The target is the phosphohistidine phosphatase SixA from Rhodospirillales.

Target sequence: MTLYLVQHGDALGKAQDPERPLSDKGLRDVRTMASFLAESGVRPRRIIHSGKTRAMETAMLLYEGIGDGVVEEIDIGLSPNDPTGPLKDLAESWDADIMVVGHLPFMGRMVAHLLGAESGPAPVAFEPGSVACLQMVEDGNWRIQWMIRPSLLQTLRNGT

Starting binder sequence: MSAQEDAEIEVRRYFIREALEVKKENPDMSVAELFREWRRKLDEALRILRREFEELERRLGLR

Co-folded model of the target and the binder:
């Protein structure tokens, strides 16, 4: 069982647009990430998002690049301060790989929860458009496989 | 950044916005169906756009 935790791409501020859609930078960053993940063979069975415009747009861009026909559900308590227990229970009960698009601090707390921490600083440094990959190795025991930030991928695309 | 890349970004933004409006107007619509329809429309638009850029580049001797 593999879980992909995604922070939505960079979004406009509320003063610029009340719905806070992805900025141009956010759209480009997420497209770049989606292409990289597709080339790397990442194929989640389900893509879940928080329902916020910026998360839904991020999920759509990821689905374009890596989706092989499955986007199932939205709206499972993924707000920044929601408890992480329900998502952990879902991930441990589901027999397919899941990608979840949400927000900070939820995503950092979720990684910490899976690794057996209850409090303290987030163990990974998310930025908008980042993806953390965690794998369950036995019941309730998770390991980080990788975490990739869009800024790393921009370094590889120099000169375009 | 190439003109083609800029155009493709604009096409993506357009169809994302359209899909969000469809969902807003149809809140009970299946998210799976919405994403599938959006992807189908986007793929067709990008195919047409890419073909047009390839044809233009051939006529101008850029390929």
């Amino acid at each position: 069982m593999t879980l992909y935790l995604v922070q939505h791409g960079d979004a406009l501020g509320k003063a610029q647009d009340p719905e806070r859609p992805l900025s141009d930078k956010g759209l480009r960053d997420v497209r770049t990430m989606a292409s990289f993940l597709a080339e790397s063979g990442v194929r989640p069975r389900r893509i879940i998002h928080s329902g916020k415009t910026r998360a839904m747009e991020t999920a759509m861009l990821l689905y374009e690049g890596i989706g092989d026909g499955v986007v199932e559900e939205i709206d499972i308590g993924l707000s920044p301060n929601d408890p992480t227990g329900p998502l952990k229970d879902l991930a441990e009960s589901w027999d397919a790989d899941i990608m979840v698009v949400g927000h900070l601090p939820f995503m950092g707390r979720m990684v910490a929860h899976l690794l057996g921490a209850e409090s303290g600083p987030a163990p990974v440094a998310f930025e908008p458009g980042s993806v953390a990959c965690l794998q369950m190795v036995e019941d309730g025991n998770w390991r980080i496989q990788w975490m990739i930030r869009p800024s790393l991928l921009q370094t590889l695309r120099n000169g375009t | 950044m190439s003109a083609q890349e800029d155009a493709e970004i604009e096409v993506r933004r357009y169809f994302i916005r359209e899909a969000l409006e469809v969902k807003k107007e149809n809140p009970d619509m299946s998210v799976a169906e919405l994403f599938r329809e959006w992807r189908r429309k986007l793929d067709e638009a990008l195919r047409i756009l890419r073909r047009e850029f390839e044809e233009l580049e051939r006529r101008l001797g850029l390929r």

All structures and changes in binding described here are a model's predictions, and none has been observed experimentally.

The first candidate makes the mutation L42F in the binder's second helix, and predicted affinity falls far below that of the starting design. Leucine and phenylalanine both lie against the target's E64, so the ring finds no new partner. Elsewhere, binder A19 gains contact with target M60 while binder I9 loses target L27. The bulkier side chain may shift how the helices sit, though these small changes hardly explain so large a drop. The starting design remains the current lead.

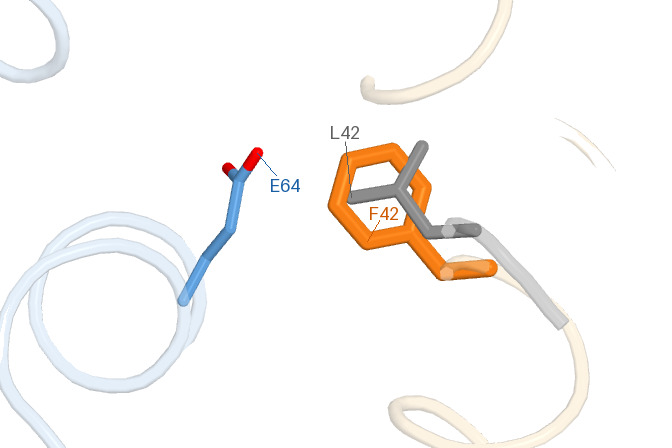
L42F beside target E64, with the old side chain in gray, the new one in orange and target residues in blue. Here and below, any dashes link polar atoms that lie close in one sampled model; only those that persist from model to model count as bonds in the text.

W38F and R39K come together in the second helix, and predicted affinity rises. Tryptophan touched the target's M60 and E64, whereas the smaller phenylalanine keeps only the hydrophobic M60. Lysine retains arginine's contact with target Y63, gives up a hydrogen bond to the backbone of G67, and reaches E64, whose charge it complements. Binder A19 also meets M60. The trimmer side chains may fit more comfortably, but neither can be credited alone. Both are carried forward in the current lead.

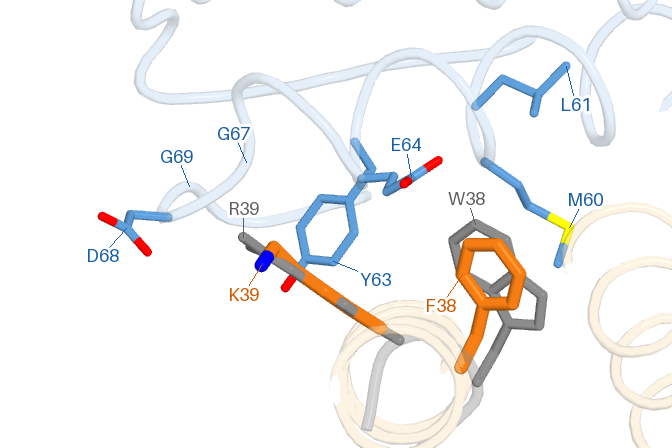
W38F and R39K near target M60, Y63, E64 and G67.

With V31Q, near the start of the second helix, the candidate scores above the current lead. Valine rested against the target's strand residues V71 and E73. Glutamine keeps both, extends to E72 and forms a hydrogen bond with H49, while binder L34 comes into contact with target M56. A longer, neutral polar side chain seems to suit this partly polar surface, offering a bond that valine cannot make. V31Q joins the current lead.

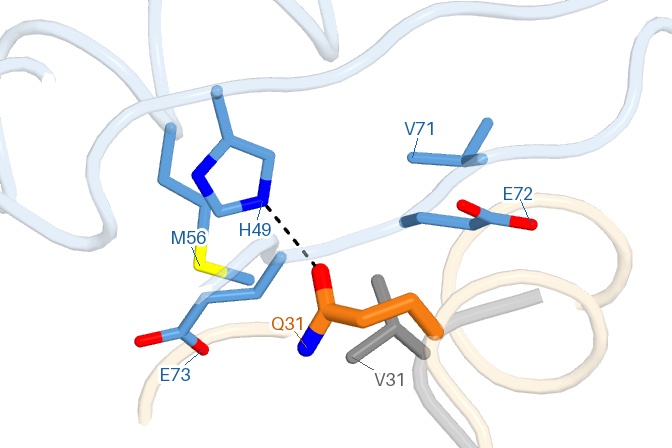
V31Q among target H49, M56, V71, E72 and E73.

Combining Q31R with K39Q makes predicted affinity fall sharply. Arginine forms a salt bridge with target E73 but loses the H49 hydrogen bond and the V71 contact, and binder L34 leaves target M56. Glutamine at binder position 39 hydrogen-bonds to target Y63 but no longer reaches E64. The new polar bonds apparently fail to repay what is lost, although either mutation could be responsible. Neither is kept.

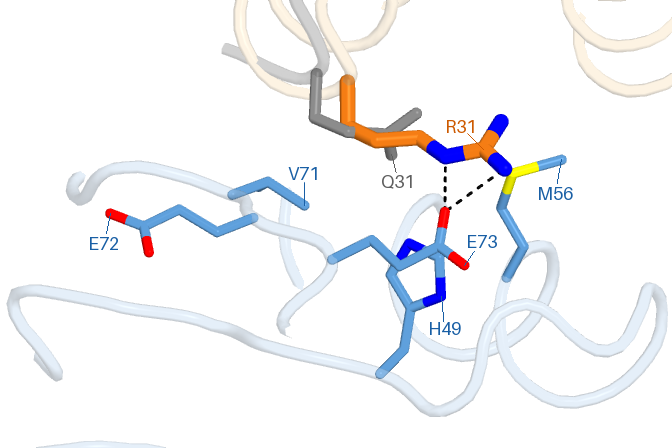
Q31R with target H49, M56, V71, E72 and E73.

The next candidate carries D6G and K23E, both in the first helix, and scores level with the current lead. Glycine removes the salt bridge to target R28. Glutamate at binder position 23 still lies along target M56 but cannot pair with E73 as lysine did. Meanwhile, binder F35 gains target H49 and binder Q31 loses E72. Both salt bridges appear dispensable, perhaps because water competes well for exposed charges. The current lead is unchanged.

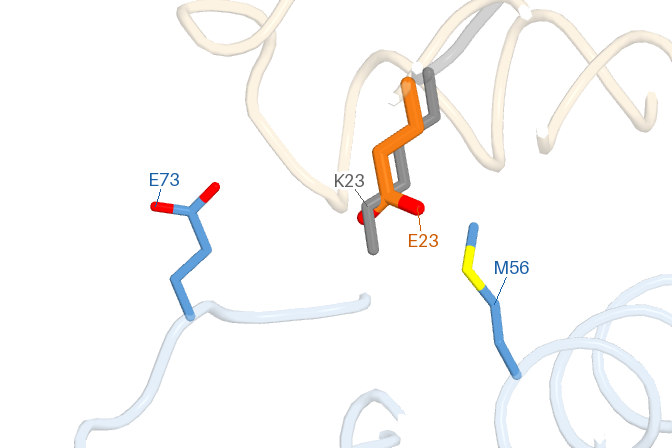
K23E next to target M56 and E73.

Predicted affinity falls with I16S in the first helix and A32Y in the second. Isoleucine covered the target's E57 and L61; serine hydrogen-bonds to E57 but loses the hydrophobic L61. Alanine made a backbone-to-backbone hydrogen bond with target V71, which tyrosine only grazes. New contacts from binder R17 to target P21 and binder L20 to target T53 do not rescue the pair. Either lost interaction could plausibly matter, and both mutations are dropped.

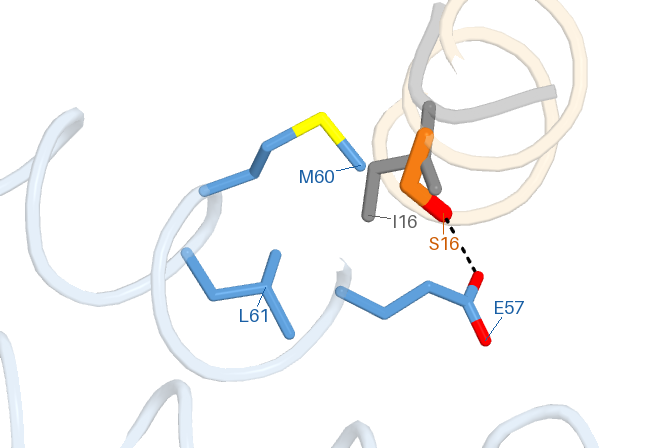
I16S with target E57, M60 and L61.

L34E and L42I, both in the second helix, leave the candidate scoring below the current lead. Leucine at binder position 34 lay against target M56, but glutamate scarcely reaches it, and binder Q31 loses target V71. Isoleucine at 42 preserves the contact with target E64. Replacing a hydrophobic partner of methionine with a charge looks the likelier cause, though this pair alone cannot show it. The current lead stands.

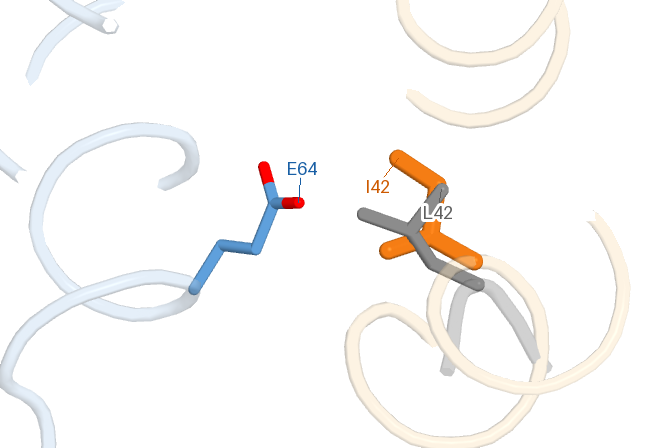
L42I against target E64.

When A32T and D43Q are made in the second helix, predicted affinity rises. Threonine hydrogen-bonds to the backbone of target V71, in place of alanine's backbone-to-backbone bond. Aspartate at binder position 43 sat close to the like-charged target E64, while neutral glutamine only brushes it. Binder F35 also gains target H49, and binder K39 bonds to the backbone of target G67. A well-placed hydroxyl and relief of repulsion could each contribute. Both mutations enter the current lead.

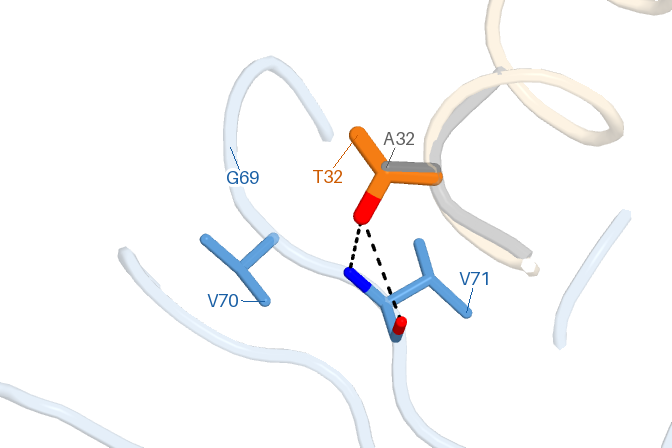
A32T beside target G69, V70 and V71.

I16V paired with R36K leaves predicted affinity essentially unchanged. In the first helix, valine keeps isoleucine's contacts with target E57, M60 and L61, and binder I9 picks up target R31. In the second, arginine only skimmed target Y63, D68 and G69, whereas lysine settles against Y63. Unlike serine, valine preserves the hydrophobic character of position 16, which probably explains why it is tolerated. Neither mutation is adopted.

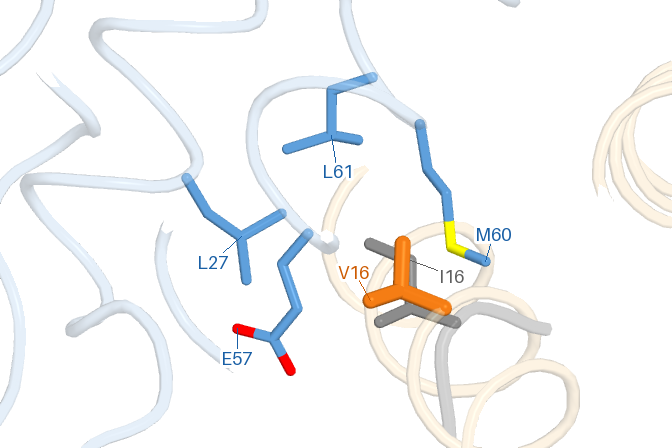
I16V among target L27, E57, M60 and L61.

The loop mutations M1S and M29I give a candidate that scores about the same as the current lead. Serine loses methionine's contact with target R28, and binder position 29 has no lasting contact with the target as either residue. Binder F35 also slips from target H49. These loop positions seem to contribute little, and the current lead stays.

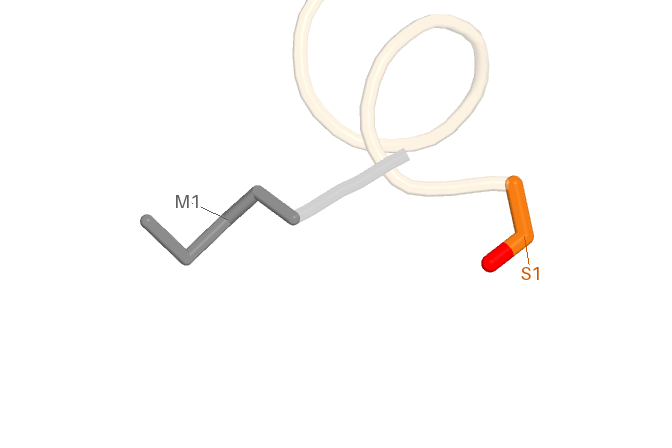
M1S, with the old binder overlaid on the new pose and no target residue near enough to draw.

Predicted affinity holds steady with I9L in the first helix. Leucine keeps isoleucine's contacts with target L27 and R28 and adds R31. Either side chain can lie against a leucine and the hydrocarbon stems of arginines, so the two appear interchangeable here. An added contact need not be an improvement, and I9 is retained.

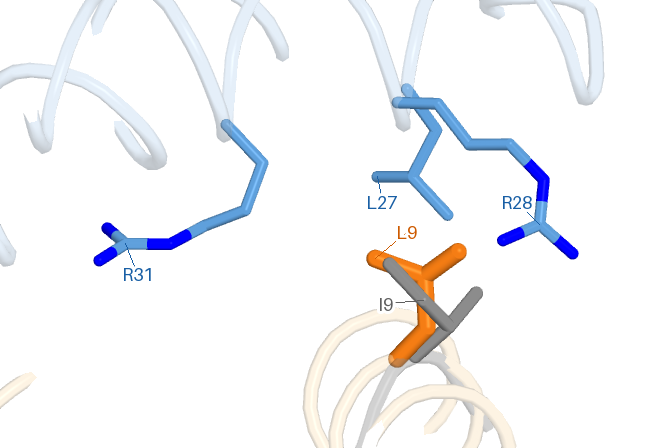
I9L with target L27, R28 and R31.

A candidate with M1D and Q43E scores on a par with the current lead. Aspartate at the binder's N-terminus loses the contact with target R28, despite their opposite charges. Glutamate at binder position 43, like glutamine, has only a glancing contact with target E64. Restoring a negative charge here brings no evident penalty, which cautions against attributing the earlier gain simply to charge removal by D43Q. Neither mutation is taken up.

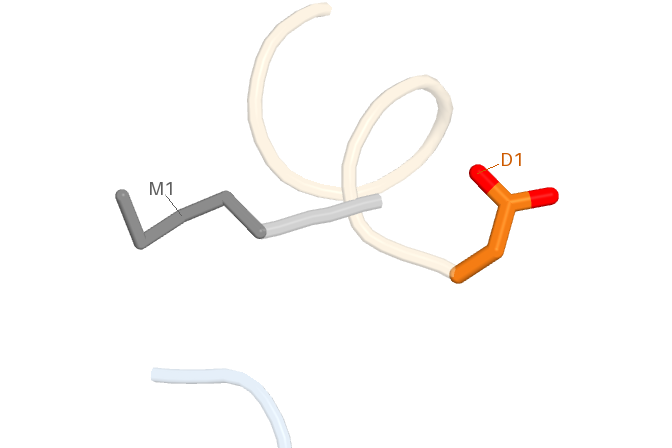
M1D, shown with the old binder superimposed on the new pose and no target residue within drawing range.

With K23I in the first helix and K39R in the second, predicted affinity falls steeply. In the current lead, K23 touches target M56 and pairs with E73, while K39 contacts target Y63, E64 and the G67 backbone. The model cannot place the mutated binder reliably, so its new contacts are unknown. Loss of the E73 salt bridge seems an insufficient explanation, since K23E lost it too. The pair is discarded.

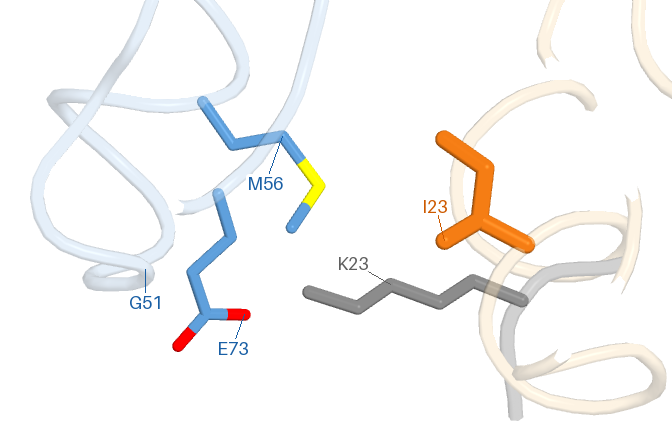
K23I near target G51, M56 and E73.

Q31R and F35I together, both in the second helix, score far below the current lead. Q31 supplied the hydrogen bond to target H49, and the F35 ring spanned target H49, M56, A59, M60, Y63 and V71. The new complex is too uncertain for its contacts to be read. Isoleucine may be unable to fill the ring's broad, largely hydrophobic site, but Q31R also featured in an earlier large drop, so F35I cannot be singled out. Both are set aside.

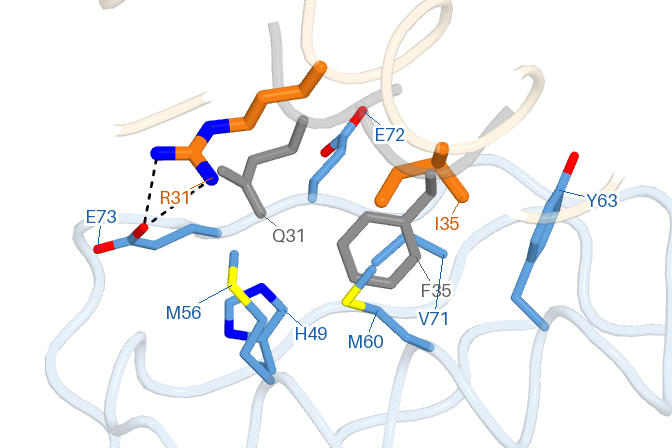
F35I and Q31R with target H49, M56, M60, Y63, V71 and E73.

For K23M with R36Q, predicted affinity falls by a wide margin. The mutations remove a lysine that met target M56 and E73 and an arginine lying loosely by target Y63, D68 and G69. No dependable binding arrangement emerges, and the old contacts do not explain the size of the loss. Both hydrophobic replacements at binder position 23 have fared badly, though each came with another mutation. The current lead is kept.

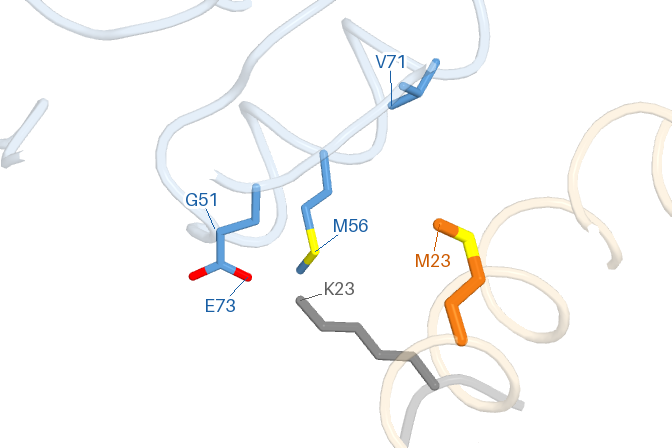
K23M beside target G51, M56, V71 and E73.

The second-helix pair K39L and Q43K scores well below the current lead, a large loss. Leucine still touches target Y63 and E64, but has no amino group to bond to the G67 backbone or complement the charge of E64. Lysine at binder position 43 makes no stable contact, and binder F35 loses target H49. Moving the positive charge a turn along the helix apparently cannot replace K39. Neither mutation goes forward.

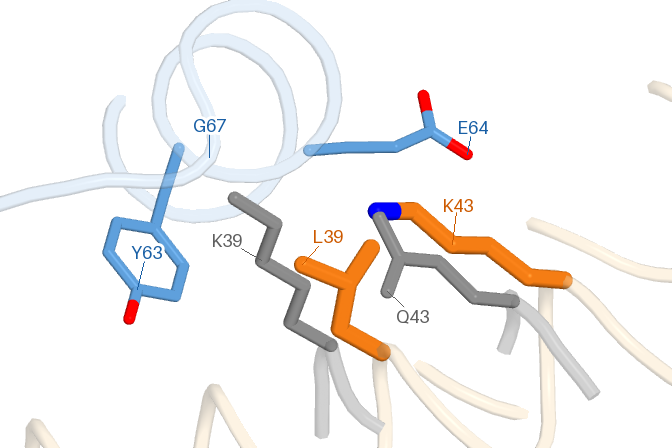
K39L and Q43K near target Y63, E64 and G67.

M1F makes no appreciable difference to predicted affinity. Phenylalanine does not maintain methionine's contact with target R28, and binder I16 loses target M60. Small polar, acidic and aromatic residues have now all been tolerated at the N-terminus, suggesting that its contact with R28 is incidental. The current lead keeps M1.

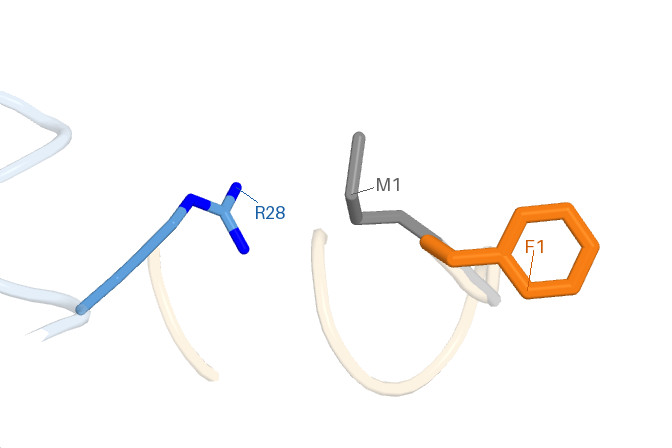
M1F and target R28.

Bringing R36K and L42I together in the second helix yields a candidate that scores alongside the current lead. Lysine again turns a loose contact into a closer one with target Y63, and isoleucine stays against target E64, although binder I16 loses target M60 and binder F35 loses H49. The tolerance of L42I here points to L34E as the probable cause of that earlier pair's decline. The current lead is unaltered.

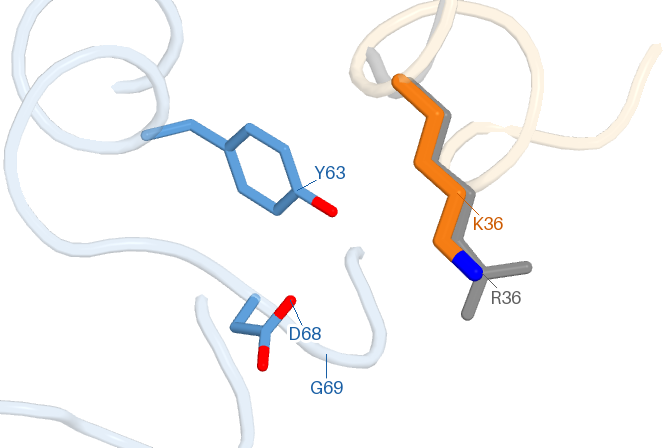
R36K by target Y63, D68 and G69.

Predicted affinity falls when R13F in the first helix accompanies K39N in the second. Phenylalanine touches target D24 and L27 but cannot reproduce arginine's salt bridge with D24. The shorter asparagine keeps target Y63 while losing E64 and the G67 backbone bond. Binder Q43 gains a hydrogen bond to E64, but binder E5 loses its salt bridge with target R157. Either mutation may be costly, since each removes a positive charge near an acidic target residue, and neither is kept.

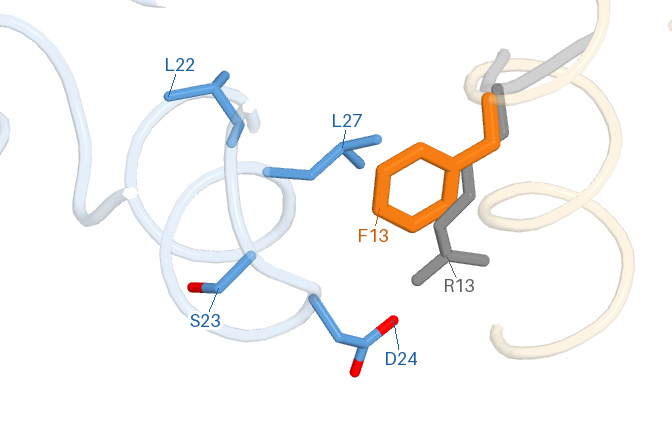
R13F with target L22, S23, D24 and L27.

The best design overall carries V31Q, A32T, W38F, R39K and D43Q, all in the second helix. Its predicted affinity is far above the start's, and its interface is modelled with confidence.

Final binder sequence: MSAQEDAEIEVRRYFIREALEVKKENPDMSQTELFREFKRKLQEALRILRREFEELERRLGLR

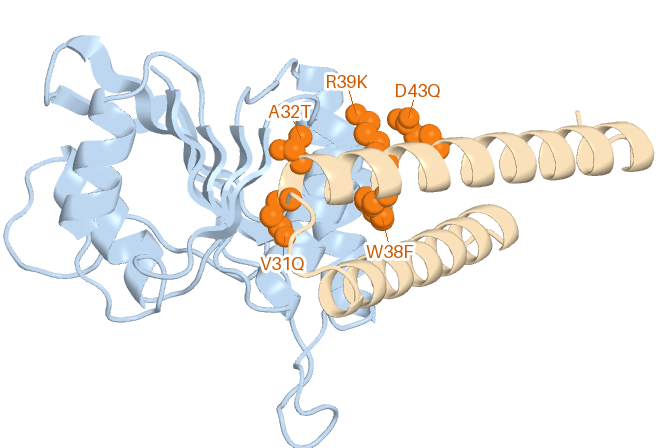
The final complex, with the target in pale blue, the binder in pale orange and the side chains that differ from the start as orange spheres.

The predictions favor a binder that covers the target's M56, M60, L61 and Y63 with hydrophobic side chains: F35 at the center, supported by L20, L34, F38 and isoleucine or valine at 16. Leucine or isoleucine serves at positions 9 and 42.

Around that core, they favor neutral hydrogen-bonding residues along the target's strands, with Q31 reaching H49 and T32 the V71 backbone. Lysine looks best at binder position 39, facing target Y63, E64 and G67, as every candidate that replaced it scored lower, and R13 offers a partner for target D24. Binder positions 1, 6 and 29 appear permissive.

The clearest thing to avoid is phenylalanine at binder position 42. On the weaker evidence of paired mutations, the predictions also disfavor arginine at 31, tyrosine at 32, serine at 16, glutamate at 34, isoleucine at 35 and hydrophobic residues at 23.